The target is an HNH nuclease domain-containing protein from Mesorhizobium. Its site is a mostly helical and loop surface where hydrophobic patches lie beside several acidic side chains, and the binder is an antibody Fv. Every structure and binding outcome here is computed, not measured.

Target sequence: MAGGGLMVKSTLPPRFKFSSAPRFKAIEVKTNTGRHRISPRKRGYDARWDRLAMAFRRANPYCRFCEQEGRDGLADVTDHILPAHEYPDLRYVWSNFQSLCSFHHDNLKQKLEHYARKNGLLDKLAEWSADPDSRPVHLRPIPK

Starting Fv: VH: QVQLVQSGGGVVQPGRSLKLSCLASGYDITDYSANWVKQRPGRGLEWIGRIWPRVGLTHYNQDFKDRFTISRDKSKNTLYLQMNSLRPEDTAVYYCARTKRNALADWGQGTLVTVSS VL: DIQMTQSPSTLSASVGDRVTITCKASENIIDFLSWYQQKPGKAPKLLIYGATYLQTGVPSRFSGSGSGTDFTLTISSLQPDDFATYYCGQDFKLPFTFGQGTKVEVK

Folding the sequences together gives this model.
């Protein structure tokens, strides 16, 4: 169990920029009649999100969690710090984004979200993203 | 060195409003949640609410929700507590505090608010 | 709301004494419990976070223990600087709540 003796240097400063305006683009979906079906809906496609997420990663190319662990990892994913499902008003808010590599996104962030949902602690996800030593003990980084 | 320097208190009449300030230095307020805490003379601590300044998300103790508003100015690295319709029972010292490691790790020096006629 | 109950409310002690303060939560708060020290006219100071972890700069005579609902702050050998009021606080569930305080005073 990693714990209390660790000197906490919270993180390298995240590379955060609020400069990009998204451009919405409808996606054409071909059907059996050739008619276009445009759906920015729940089928997992969201052109506004895709453009904003890509712009964010260009401005913030390093995995935030890797940097917190003292490593230089490149971002693969733009992650919502507070999940968009529970915080729909924050879905397109640049300040609610962070860059993560696939490993941290699919493992550590998923585990933090699961723990938070299980225990009614979603409001702590912002702090857990910014301050690794605030995380549940079993999800804190191992000292180098 | 992290510091939270508070201002804006004083003596006011019932029914009036007051806005308290909490100027942070040594860190960027968008990286941590901040809290306001009330302490009446000779009494314990009462949590008023919290803000995540990065996006402006707030949560309040229900006892204060109708009259008190927490806000921030990211460009000034400053947190605020707007107190409206003040009552004599609002007479207290008010603290701002930064959350770190889930706890209230760094505290301002406190601001006395006195509500009396 | 989660109620935090401290015992005792007041404690008379001498320098060198081992001091124990308890805090009970009305429901399971895991380890989301902190201890604070407050002296007259001063802001509270964080001593212990996460039930057991010592905040930077706090003397090692302070320690915290417990999990779930029952928590303890221990001062192994009371020093003159330790006469103060102590609060536990939970940061598990909103609204955050504090114990009523324990005043440690000169015997």

Numbering runs sequentially along each chain, not by an antibody scheme. At the start, CDR-H2 covers the target around Ile81, Leu82 and Ser95, CDR-H3 follows the stretch from Glu127 to Ser134, and the light chain meets Leu121, Lys124, Trp128 and Val137. Each step is made on, and compared with, the best design so far, called the template.

Step 1. Should light-chain phenylalanine 92 be swapped to asparagine in CDR-L3, recognition of the target is predicted to continue about unaltered. The ring rests against target Leu121, whereas asparagine only grazes Leu121 and Lys124. That packing therefore seems to contribute little. The template keeps phenylalanine.

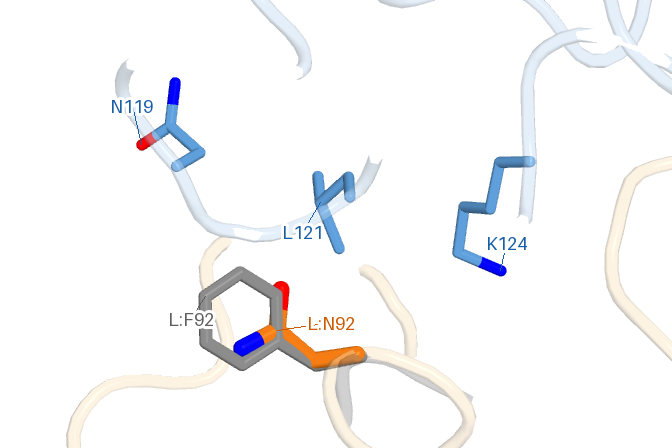
Light-chain phenylalanine 92 to asparagine beside target Asn119, Leu121 and Lys124, with the old side chain gray, the new one orange and target residues blue. Each close-up shows one of several predicted models, with close polar atoms joined by dashes; the description keeps to bonds found in a majority of the models.

Step 2. The predicted outcome of light-chain phenylalanine 92 to aspartate is a large loss of engagement. The Fv no longer has a reliable placement on the target. Since the similarly sized asparagine is tolerated, the likely problem is a negative charge beside the hydrophobic target Leu121.

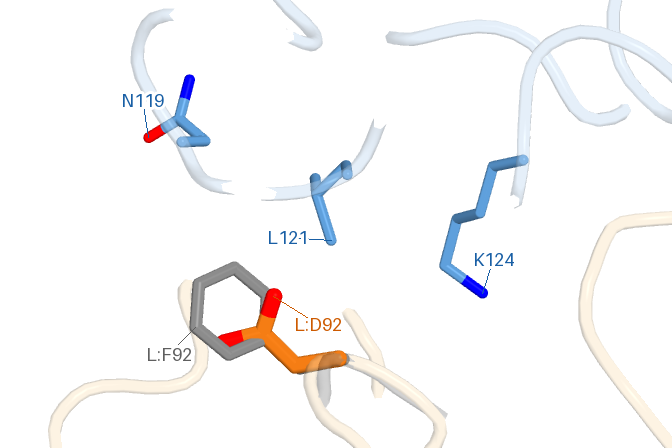
Light-chain phenylalanine 92 to aspartate, laid onto the template's pose, near target Asn119, Leu121 and Lys124.

Step 3. Heavy-chain arginine 50 to histidine, in CDR-H2, is expected to leave the Fv far less able to bind. Arginine lies against target Asp123 and forms a salt bridge with it, while the variant finds no convincing position. Histidine is shorter and mostly neutral, so it probably cannot replace that pairing.

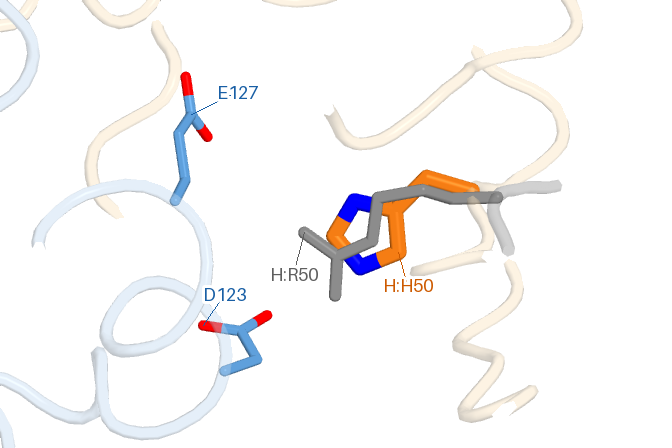
Heavy-chain arginine 50 to histidine, with target Asp123 and Glu127.

Step 4. Should heavy-chain arginine 101 to asparagine, heavy-chain asparagine 102 to glutamate and light-chain tyrosine 53 to asparagine be made together, predicted recognition deteriorates sharply. In the template's CDR-H3, Arg101 contacts target Asp131 and Asp133, and Asn102 hydrogen-bonds to target Trp128 and the Ser134 backbone. In CDR-L2, Tyr53 covers target Val137. The variant's placement is uncertain. Making CDR-H3 more negative beside an acidic stretch may be costly, but no single swap can be blamed.

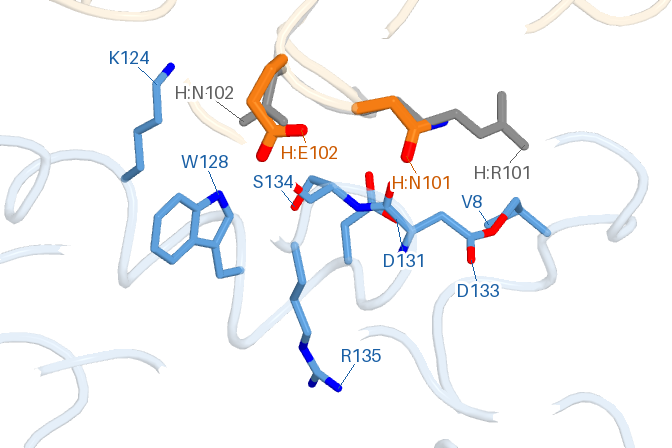
Heavy-chain arginine 101 to asparagine and asparagine 102 to glutamate, laid onto the template's pose, near target Trp128, Asp131, Asp133 and Ser134.

Step 5. The computed outcome of heavy-chain aspartate 31 to tyrosine, in CDR-H1, is essentially no change in engagement. Aspartate skims target Ala130, and tyrosine adds only glancing contact with target Phe18 and Arg64. Heavy-chain Arg54 gains a hydrogen bond to the target Phe97 backbone. The ring apparently finds nothing to pack firmly against, and the swap is not kept.

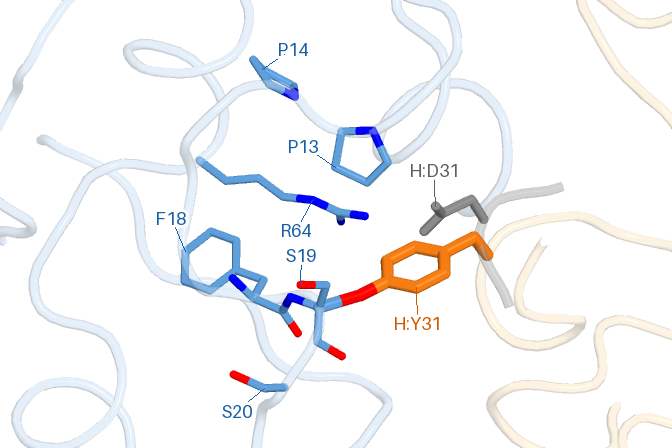
Heavy-chain aspartate 31 to tyrosine, with target Pro13, Pro14, Phe18 and Arg64.

Step 6. Light-chain tyrosine 49 to aspartate, a framework swap, is predicted to leave the Fv much less able to bind. The tyrosine has no consistent target contact, yet the variant cannot be placed with confidence. Direct contacts do not explain this, though the ring may support the neighbouring loops.

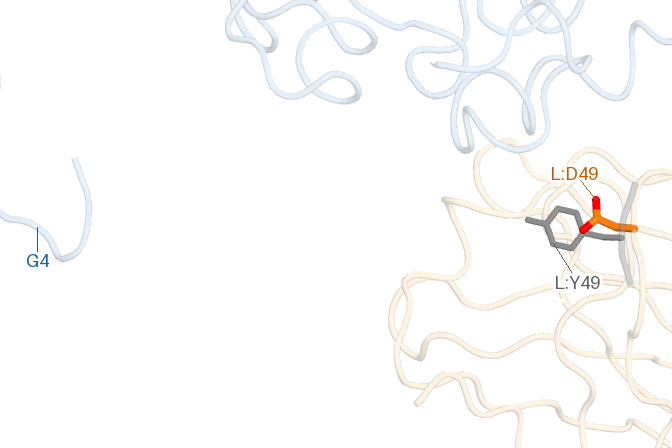
Light-chain tyrosine 49 to aspartate, with target Gly4.

Step 7. Should heavy-chain arginine 101 be swapped to leucine, modelled recognition stays about the same. Leucine still packs against target Asp133, and the backbone hydrogen bond to target Asp131 gives way to one with Ser134. A positive charge seems dispensable here, perhaps because the main chain does the hydrogen bonding. The template is unchanged.

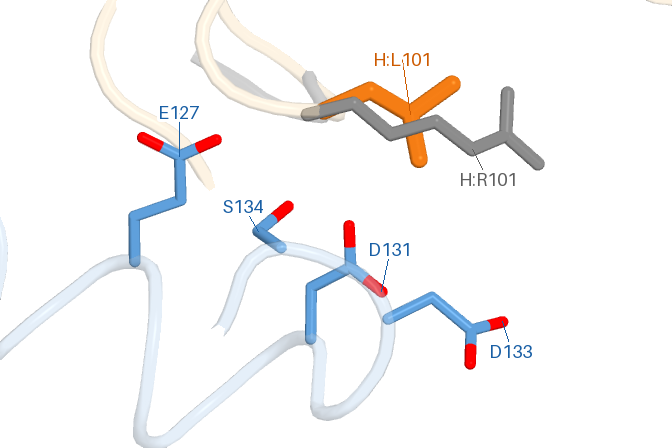
Heavy-chain arginine 101 to leucine, with the template laid onto the new pose, near target Asp131, Asp133 and Ser134.

Step 8. The predicted outcome of heavy-chain tyrosine 32 to asparagine, threonine 99 to tyrosine and asparagine 102 to tyrosine is a large loss of engagement. In the template, Tyr32 of CDR-H1 leans on target Asp131, Thr99 of CDR-H3 meets target Glu127, and Asn102 bonds to target Trp128 and Ser134. No dependable complex emerges for the variant. Two new rings may crowd CDR-H3, although their effect cannot be separated from the removal of Tyr32.

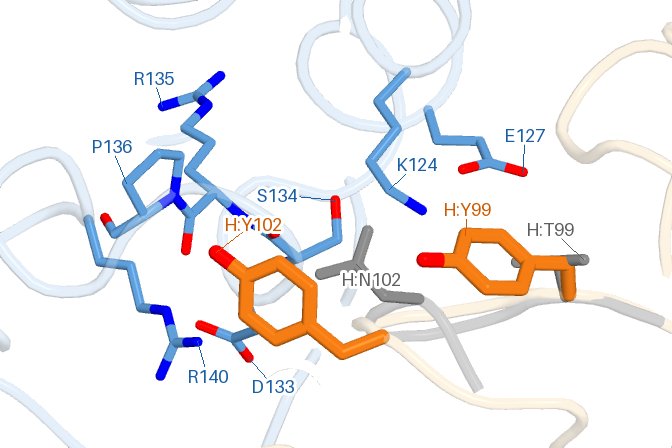
Heavy-chain threonine 99 to tyrosine and asparagine 102 to tyrosine, laid onto the template's pose, near target Lys124, Glu127 and Ser134.

Step 9. Light-chain tyrosine 53 to phenylalanine is expected to leave the Fv better able to bind. Both rings sit against target Val137, but the Fv shifts on the target. Removing the hydroxyl plausibly suits this nonpolar contact, although the gain could also come from the shift. This variant becomes the template.

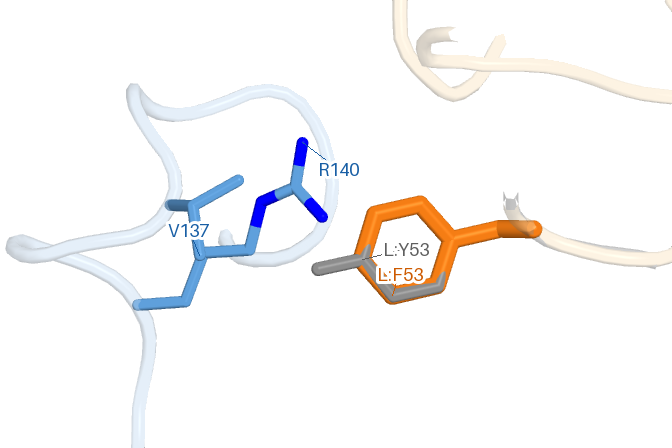
Light-chain tyrosine 53 to phenylalanine, with the earlier Fv laid onto the new pose, beside target Val137 and Arg140.

Step 10. Should heavy-chain threonine 30 be swapped to aspartate in CDR-H1, recognition is predicted to improve. Neither residue touches the target consistently. Elsewhere, heavy-chain Lys100 now packs against target Asp131, and heavy-chain Arg50 is no longer close to the like charge of target Lys124. The benefit thus appears indirect, and Asp30 joins the template.

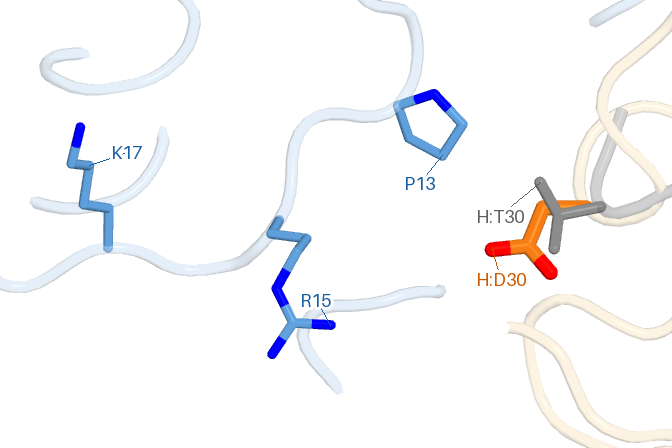
Heavy-chain threonine 30 to aspartate, with target Pro13, Arg15 and Lys17.

Step 11. The computed outcome of heavy-chain valine 55 to tryptophan, heavy-chain arginine 101 to tyrosine and light-chain phenylalanine 32 to methionine is a large loss of engagement. In CDR-H2, tryptophan gives up target Leu90, reaches Leu82 and Ala126, and hydrogen-bonds to Ser95. Tyrosine lacks the salt bridge that Arg101 makes with target Asp133 in this template. In CDR-L1, methionine holds target Leu121 and Lys124 but loses Trp128.

The Fv also moves: heavy-chain Trp52 picks up target Glu127, while the heavy-chain Arg54 side chain loses its bond to the target Ser95 backbone. The added contacts apparently do not repay the lost ones, and each swap's share is unknown.

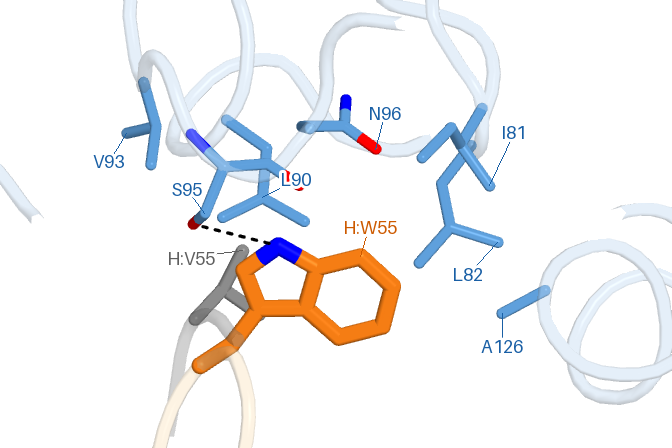
Heavy-chain valine 55 to tryptophan, among target Leu82, Leu90, Ser95, Asn96 and Ala126.

Step 12. A variant combining heavy-chain arginine 54 to tyrosine with light-chain phenylalanine 53 to isoleucine and phenylalanine 92 to tryptophan is predicted to be far less able to bind. Despite lying near target Arg64, Arg54 in CDR-H2 hydrogen-bonds to the target backbone at Ser95 and Phe97. The two phenylalanines cover target Val137 and Leu121. The variant has no trustworthy placement. Tyrosine cannot donate hydrogen bonds as arginine does, which may matter, but the reshaped light-chain side chains could also contribute.

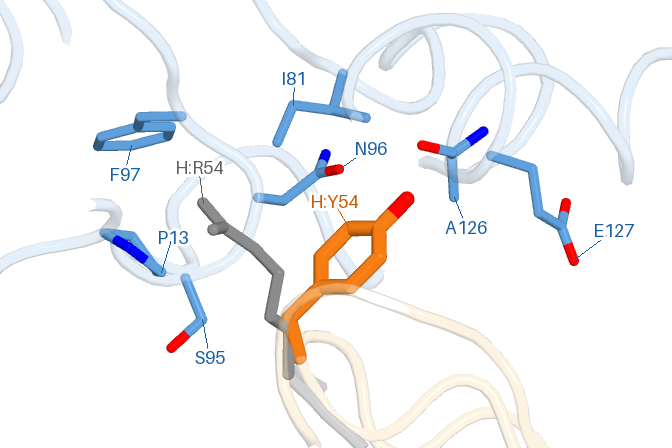
Heavy-chain arginine 54 to tyrosine, laid onto the template's pose, near target Ile81, Ser95, Asn96 and Phe97.

Step 13. Should heavy-chain tryptophan 52 to valine be combined with light-chain phenylalanine 32 to isoleucine and phenylalanine 92 to aspartate, predicted recognition deteriorates greatly. Trp52 in CDR-H2 spans target Ile81, Leu82 and Ala126, and Phe32 spans target Leu121, Lys124 and Trp128. Smaller side chains would probably cover these patches poorly, and no clear binding arrangement appears. However, Asp92 alone is very damaging in step 2, so this does not show that either ring is essential.

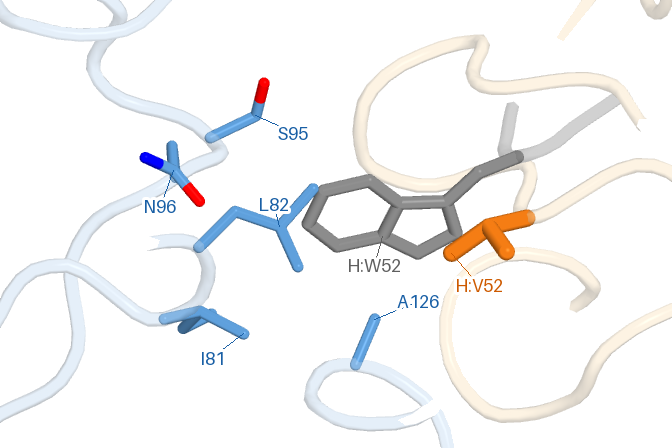
Heavy-chain tryptophan 52 to valine, with target Ile81, Leu82 and Ala126.

Step 14. The modelled outcome of light-chain tyrosine 49 to arginine is a large loss of engagement. Tyrosine now brushes target Asp133, whereas arginine brings a positive charge close to target Arg140. The Fv shifts, separating heavy-chain Lys100 from target Asp131, light-chain Phe32 from target Trp128, and light-chain Phe53 from target Val137. Repulsion may contribute, but since aspartate also fares badly, a need for the neutral ring better fits both results.

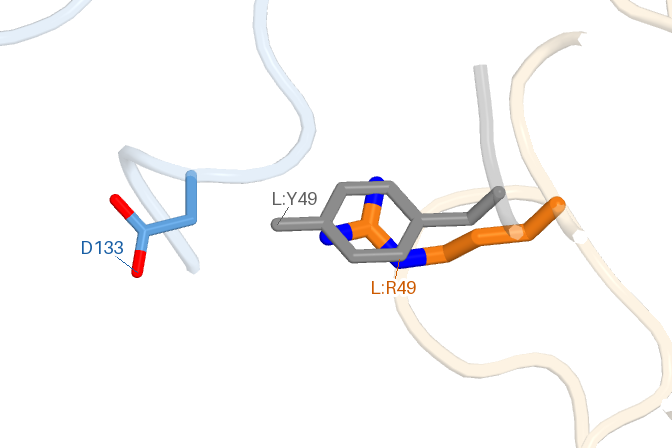
Light-chain tyrosine 49 to arginine, with target Asp133.

Step 15. Heavy-chain aspartate 31 to glutamate and threonine 99 to asparagine, together with light-chain phenylalanine 96 to tyrosine in CDR-L3, are expected to leave the Fv better able to bind. Positions 31 and 96 still only graze target Ala130 and Lys124, respectively, and Asn99 touches target Glu127 more lightly than threonine does. Heavy-chain Ser33 loses its hydrogen bond to Glu127, but the backbones of heavy-chain Lys100 and Arg101 now bond to that glutamate, and the Arg101 backbone also bonds to target Ser134. CDR-H3 may be better seated, though no single swap earns the credit. All three enter the template.

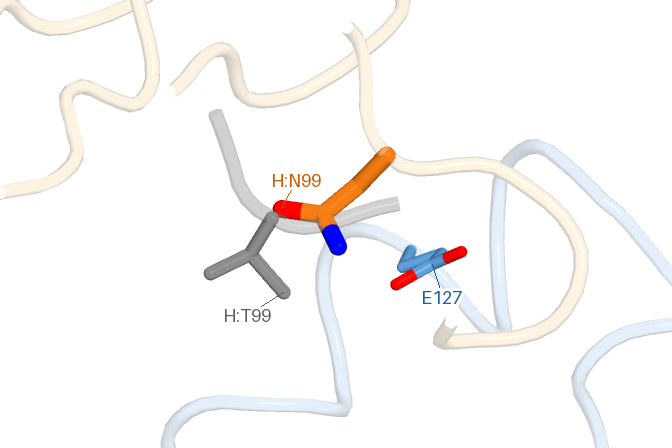
Heavy-chain threonine 99 to asparagine, with target Glu127.

Step 16. Should heavy-chain serine 33 be swapped to asparagine in CDR-H1, recognition is predicted to improve. Serine has no stable target contact in this template, and asparagine just reaches target Glu127. The backbone bonds gained in step 15 disappear, so the contacts do not explain the gain. The swap is kept.

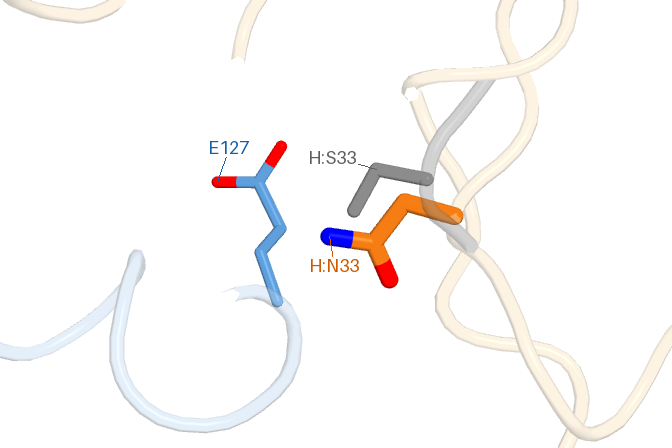
Heavy-chain serine 33 to asparagine, with target Glu127.

The best design is this last template, predicted to bind far better than the start, with a confidently modelled interface. It carries heavy-chain Asp30, Glu31, Asn33 and Asn99, and light-chain Phe53 and Tyr96.

Final Fv: VH: QVQLVQSGGGVVQPGRSLKLSCLASGYDIDEYNANWVKQRPGRGLEWIGRIWPRVGLTHYNQDFKDRFTISRDKSKNTLYLQMNSLRPEDTAVYYCARNKRNALADWGQGTLVTVSS VL: DIQMTQSPSTLSASVGDRVTITCKASENIIDFLSWYQQKPGKAPKLLIYGATFLQTGVPSRFSGSGSGTDFTLTISSLQPDDFATYYCGQDFKLPYTFGQGTKVEVK

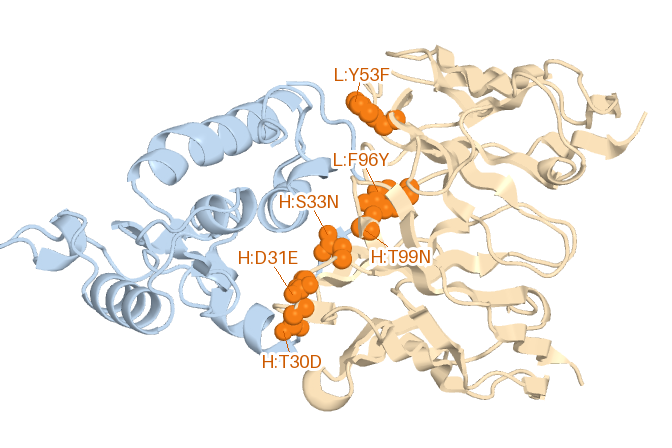
The whole final complex, with the target pale blue, the Fv pale orange and side chains that differ from the start as orange spheres.

The predictions favor a binder that meets this target's aspartates with positive charge. Heavy-chain Arg50 pairs with target Asp123 and does not tolerate histidine. Heavy-chain Lys100 and Arg101 pair with target Asp131 and Asp133, although leucine serves about as well at 101 in the starting design. Heavy-chain Arg54 and Asn102 supply hydrogen bonds, the former to target Ser95 and Phe97 and the latter to target Trp128 and Ser134.

They also favor nonpolar cover for the hydrophobic patches: heavy-chain Trp52 and Val55 over target Ile81, Leu82 and Leu90, light-chain Phe32 over target Leu121 and Trp128, and light-chain Phe53 on target Val137. Of these positions, only 53 is tested alone. Modest polar side chains suit heavy-chain 33 and 99 near target Glu127, and aspartate suits heavy-chain 30. The predictions argue against either charge at light-chain 49, aspartate at light-chain 92, and replacing several well-packed contact residues at once.